The target is the aprataxin-like protein of Schizosaccharomyces pombe.

Target sequence: MSVHKTNDAFKVLMNSAKEPIVEDIPKKYRKQSFRDNLKVYIESPESYKNVIYYDDDVVLVRDMFPKSKMHLLLMTRDPHLTHVHPLEIMMKHRSLVEKLVSYVQGDLSGLIFDEARNCLSQQLTNEALCNYIKVGFHAGPSMNNLHLHIMTLDHVSPSLKNSAHYISFTSPFFVKIDTPTSNLPTRGTLTSLFQEDLKCWRCGETFGRHFTKLKAHLQEEYDDWLDKSVSM

Starting nanobody, numbered sequentially along its chain: QLQLVETGGGLVKPGGSLRLSCVVSGFSSIFYYEAWVRQAPGKELEWVSSITSGTSRIYYEDSVKGRFTISTDNAKNTLYLQMSSLKPEDTAVYYCARTIIMTGKAVYWGQGTQVTVSS

All structures and binding effects here are computed rather than measured, and may be mistaken.

## Candidate 1: Y33G/T99V

Binder Tyr33 in CDR1 and Thr99 in CDR3 have no lasting contact with the target. With Y33G/T99V, the binder is predicted to be tighter than the starting design.

Neither new residue engages the target, but binder Ile100 now packs against target Asn126, and binder Tyr108 against target Glu127. The benefit is probably indirect, through how the loops settle, and cannot be assigned to either substitution. This candidate becomes the template, the best design so far, on which further substitutions are made.

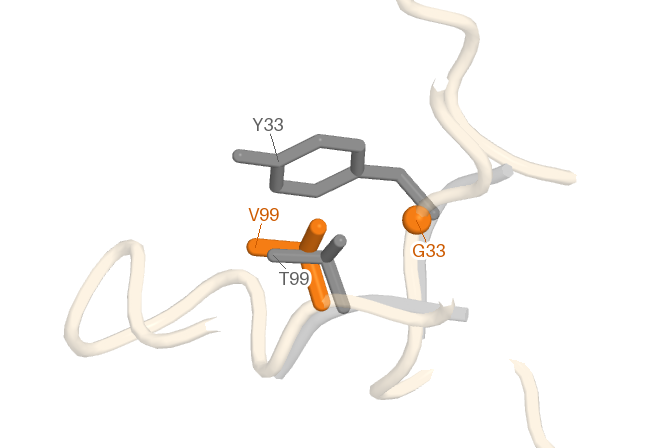
Y33G/T99V, with old side chains gray and new ones orange; target residues, otherwise blue, are too distant to be drawn. Throughout, dashed lines are the polar contacts of just the one model drawn; the text goes by what most predictions agree on, which may be fewer bonds.

## Candidate 2: S29E

Ser29, in the binder's CDR1, hydrogen-bonds to the backbone of target Cys130. The computed result for S29E is weaker binding.

Glu29 only grazes the target, and binder Ile30 loses its packing against target Ile177 and Asp178. A short hydroxyl probably suits this backbone site better than a long, charged side chain. The template keeps Ser29.

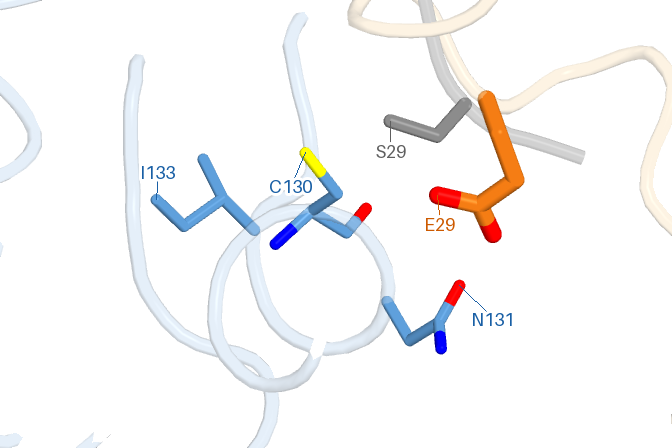
S29E beside target Cys130, Asn131 and Ile133.

## Candidate 3: Y32N

Binder Tyr32, also in CDR1, lies against target Cys130 and Asn131 and hydrogen-bonds to the latter. Y32N loosens the binder's predicted hold.

Asn32 scarcely reaches either partner. Asparagine can form hydrogen bonds, but it seems to lack the reach and broad packing surface of the ring. Tyr32 stays.

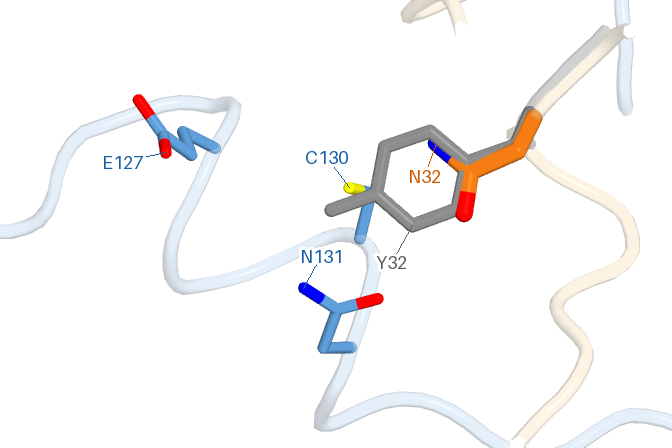
Y32N with target Glu127, Cys130 and Asn131.

## Candidate 4: I100N

In CDR3, binder Ile100 rests against target Asn126, Glu127 and Cys130. The I100N candidate is expected to bind far more loosely than the template.

Asn100 makes only glancing contacts, and the binder shifts on the target. Asparagine is close to isoleucine in size, but its amide is costly to remove from water. The site appears to favor nonpolar packing, even beside polar target residues, and Ile100 is retained.

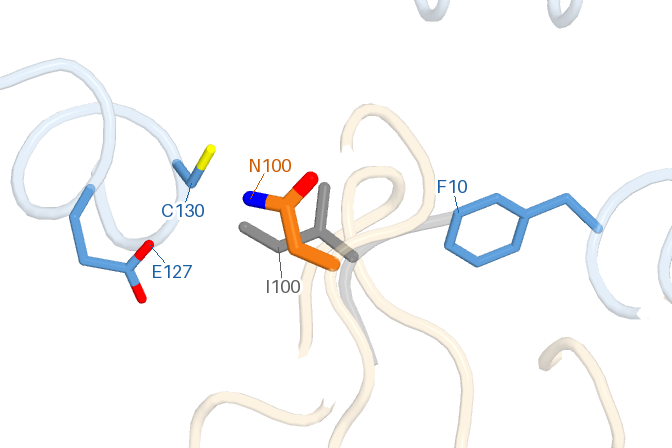
I100N near target Phe10, Glu127 and Cys130, with the old binder laid onto the new pose.

## Candidate 5: G54W

Binder Gly54, in CDR2, only brushes target Glu98 and Val101. For G54W, computed binding is essentially unaltered.

Trp54 packs against target Val101, Gln105 and Asp178, with a hydrogen bond to the last. Meanwhile, binder Ile30 trades target Ile177 and Asp178 for other contacts, and binder Phe31 loses target Val135. The large ring may cost its neighbors as much as it contributes. The template is unchanged.

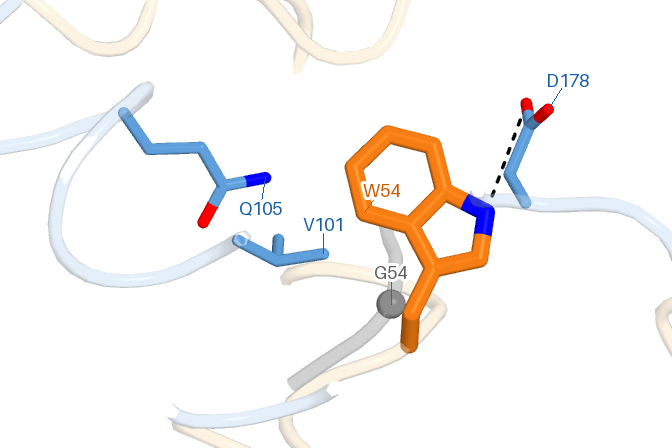
G54W among target Val101, Gln105 and Asp178.

## Candidate 6: F31W/Y108I

Binder Phe31, in CDR1, occupies a hydrophobic patch of target Val104, Phe113, Cys130, Ile133 and Val135. Binder Tyr108, in CDR3, hydrogen-bonds to target Glu127 and Asn131. F31W/Y108I leaves the modelled hold neither tighter nor looser.

Trp31 covers most of the patch, reaches target Ile112 and hydrogen-bonds to the backbone of target Ile133. Ile108 falls out of contact, while binder Lys105 forms a salt bridge with target Glu127. Gains and losses may cancel, and the pair is not adopted.

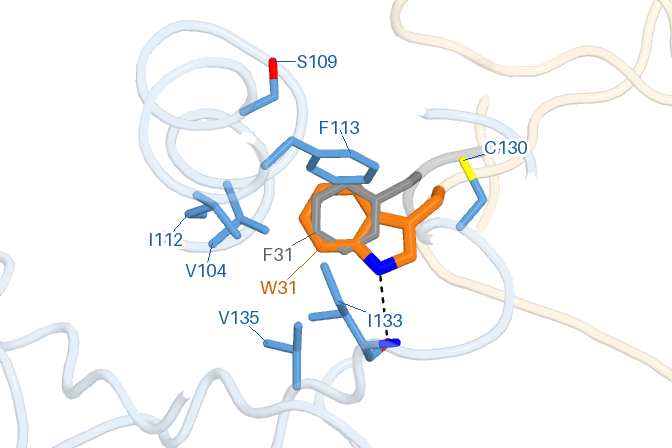
F31W amid target residues including Val104, Ile112, Phe113 and Ile133.

## Candidate 7: G54V

Binder Gly54 still has no side chain to offer the nearby target Glu98 and Val101. With G54V, the binder is predicted to be tighter than the template.

Val54 packs against target Val101 and Asp178, and new hydrogen bonds join binder Thr55 to target Gln105 and binder Ser28 to target Asp178. Unlike tryptophan, valine leaves the contacts of binder Ile30 and Phe31 intact, which suggests that it fills the space without crowding. G54V enters the template.

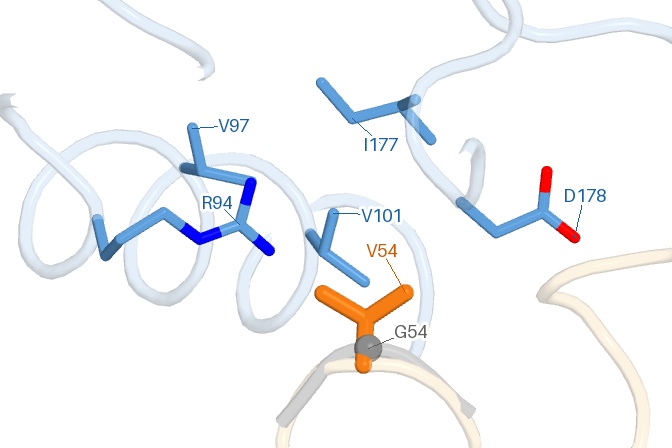
G54V facing target Arg94, Val97, Val101, Ile177 and Asp178.

## Candidate 8: S29Y/I100L

Binder Ser29 bonds to the backbone of target Cys130, while binder Ile100 packs against target Glu127 and Cys130. Weaker binding is computed for S29Y/I100L.

Tyr29 lacks the hydrogen bond, and Leu100 keeps only target Cys130. The binder shifts, bringing its framework residues Glu44 and Leu45 against the target's N-terminus. Tyrosine's bulk, leucine's different branching, or both could be responsible. Neither substitution is kept.

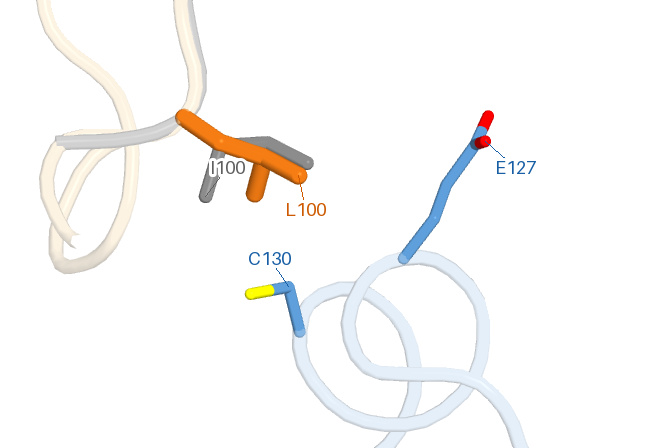
I100L beside target Glu127 and Cys130, with the old binder superimposed on the new pose.

## Candidate 9: S53P/T103N

Binder Ser53, in CDR2, hydrogen-bonds through its backbone to target Gln105, and binder Thr103, in CDR3, just grazes target Asn126. S53P/T103N tightens the predicted hold.

Both new residues make the same contacts as the old ones, so contacts do not explain the gain. Proline restricts the backbone and might steady CDR2 in its binding shape, but this candidate alone cannot separate the substitutions. Both join the template.

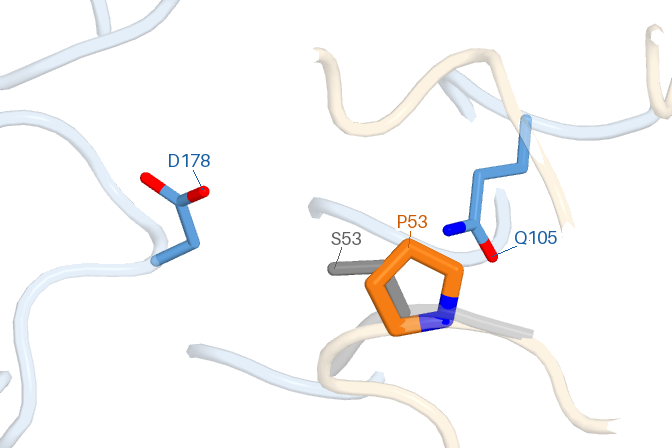
S53P near target Gln105 and Asp178.

## Candidate 10: F27Y

Binder Phe27, in CDR1, leans on target Asn131. The F27Y candidate is expected to be on par with the template.

Tyr27 keeps that packing and adds a hydrogen bond to the backbone of target Ile133. Such a bond may merely replace one with water, leaving little net benefit. Phe27 remains.

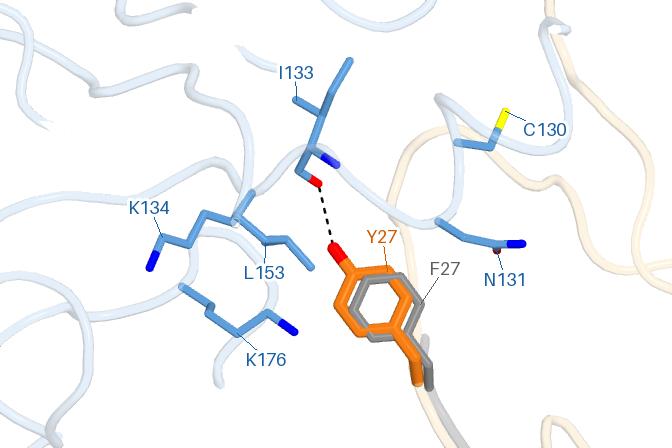
F27Y with nearby target residues, including Asn131, Ile133 and Lys134.

## Candidate 11: R57S/M102L

Binder Arg57, in CDR2, lightly touches target Ser102, and binder Met102, in CDR3, spans target Ser109, Phe113 and Asn126. Computed binding for R57S/M102L is about the same.

Ser57 makes no lasting contact, and Leu102 retains only target Phe113. Nonpolar contact with that ring may be most of what binder position 102 needs to supply. The template stands.

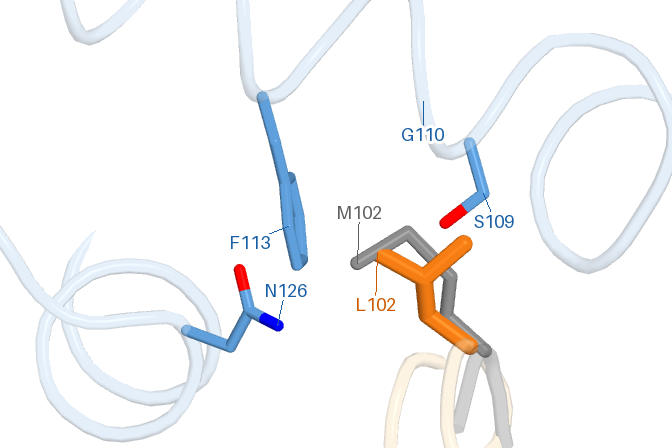
M102L with target Ser109, Gly110, Phe113 and Asn126.

## Candidate 12: F31W/Y108R

Binder Phe31 sits in the hydrophobic patch, and binder Tyr108 bonds to target Glu127 and Asn131. The predicted effect of F31W/Y108R is a looser hold.

Trp31 stays in the patch, now bonding to the backbone of target Val104. Arg108 finds no steady partner despite the negative charge of target Glu127, and binder Tyr32 loses its packing against target Asn131. Comparison with F31W/Y108I casts suspicion on arginine, but the template has also changed since then. The pair is dropped.

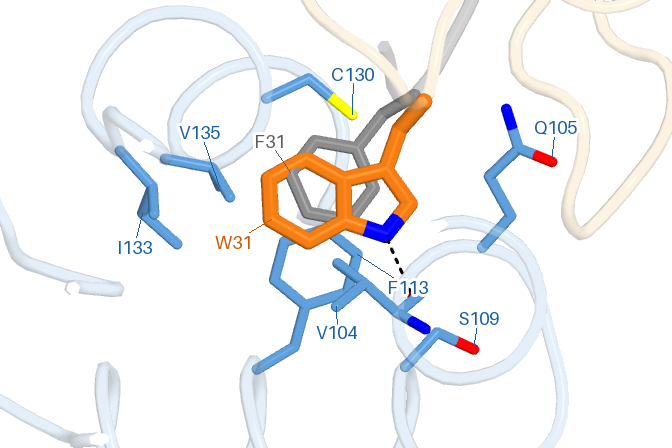
F31W among target residues including Val104, Phe113, Ile133 and Val135, with the old binder laid onto the new pose.

## Candidate 13: P53Q/T55M

In CDR2, binder Pro53 and Thr55 both hydrogen-bond to target Gln105, and the threonine also packs against target Glu98, Val101 and Ser102. With P53Q/T55M, the binder is predicted to be far looser than the template.

Both hydrogen bonds disappear and the binder repositions. Gln53 is out of contact, while Met55 lies against target Val97, Glu98 and Val101. That packing apparently cannot replace the polar anchoring, and losing proline's rigidity may add to the cost. Neither substitution goes forward.

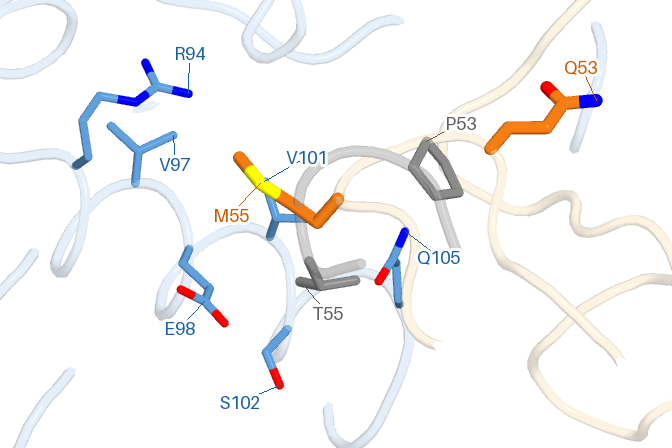
P53Q/T55M along target residues including Val97, Glu98, Val101 and Gln105.

## Candidate 14: N103T

Binder Asn103 only skims target Asn126, and N103T restores the starting residue. Computed binding is effectively unaltered.

Thr103 makes the same marginal contact. Because this reversion leaves binder Pro53 in place, it points to S53P as the source of the gain in candidate 9. The template keeps Asn103.

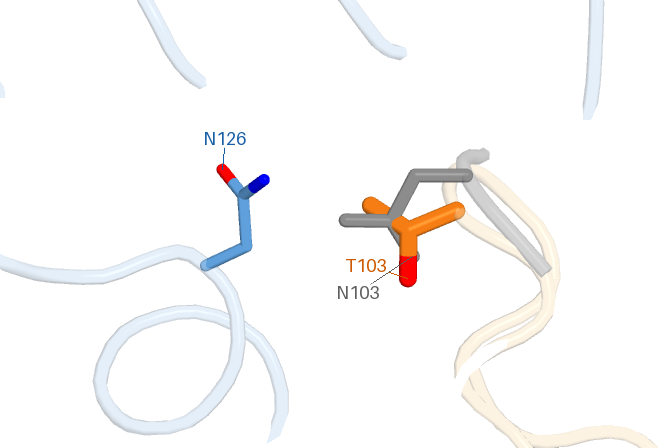
N103T next to target Asn126.

## Candidate 15: T55Q/R57N

Binder Thr55 fits against target Glu98, Val101 and Ser102 and bonds to target Gln105, whereas binder Arg57 hardly meets the target. T55Q/R57N loosens the modelled hold.

Neither new residue keeps a steady contact, and binder Pro53 loses its backbone bond to target Gln105. Since R57S was tolerated in candidate 11, the likelier cause is the loss of threonine's compact fit and hydrogen bond. The pair is set aside.

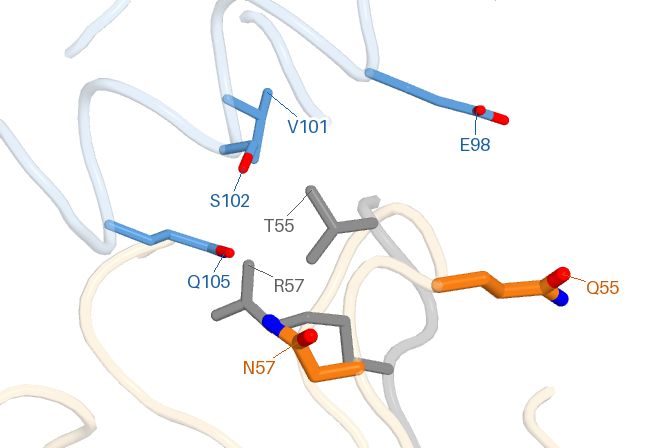
T55Q/R57N opposite target Glu98, Val101, Ser102 and Gln105.

## Candidate 16: R57T

Binder Arg57, with its faint contact to target Ser102, now changes alone. The R57T candidate is predicted to match the template.

Thr57 has no lasting target contact, so the arginine appears dispensable. This supports T55Q as the costly half of the previous pair, although R57N itself is not isolated. The template stays as it is.

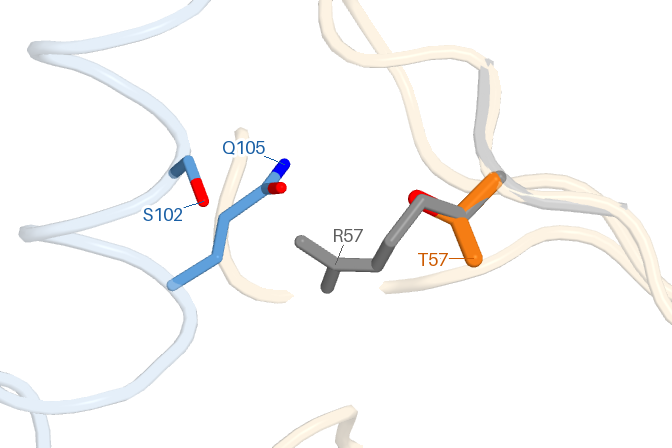
R57T near target Ser102 and Gln105.

## The resulting design

The best design is candidate 9, which carries Y33G/S53P/G54V/T99V/T103N. It is predicted to bind far better than the starting nanobody, and its interface is modelled with confidence.

Final sequence: QLQLVETGGGLVKPGGSLRLSCVVSGFSSIFYGEAWVRQAPGKELEWVSSITPVTSRIYYEDSVKGRFTISTDNAKNTLYLQMSSLKPEDTAVYYCARVIIMNGKAVYWGQGTQVTVSS

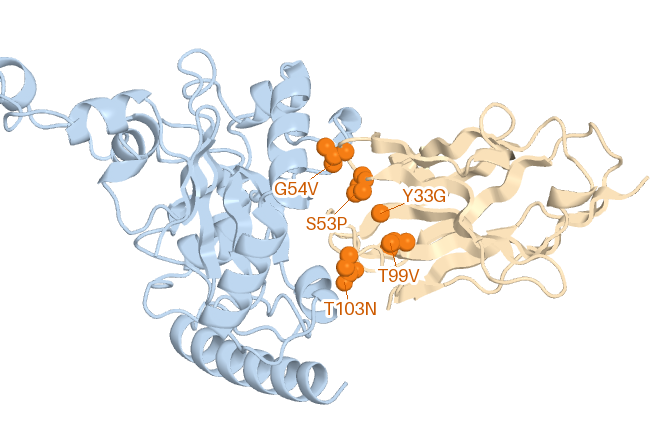
The final complex, with the target pale blue, the binder pale orange and side chains that differ from the start as orange spheres.

## What this target wants

The predictions favor a hydrophobic center, with binder Ile30 and Phe31 covering the patch around target Val104, Phe113 and Val135. Beside it, the target stretch from Asn126 to Asn131 suits nonpolar packing from binder Ile100, a small hydrogen-bonding side chain at binder position 29, and the ring and hydroxyl of binder Tyr32. Binder Tyr108 adds hydrogen bonds there, though its contribution is never isolated.

In CDR2, the predictions favor compact residues against the target helix bearing Val101 and Gln105: proline at binder position 53, valine at 54 and threonine at 55. They also favor Y33G/T99V as a pair, although neither residue holds the target directly. Binder positions 27, 57, 102 and 103 accept at least some substitutions with little predicted effect.

On this evidence, the changes to avoid in the binder are long or bulky side chains at 29 and 55, and a short polar amide at 32 or 100. Tryptophan at 54, or at 31 in the pairs tried, makes new contacts without improving predicted binding. The favored side chain fills the available space while preserving its neighbors' packing and hydrogen bonds.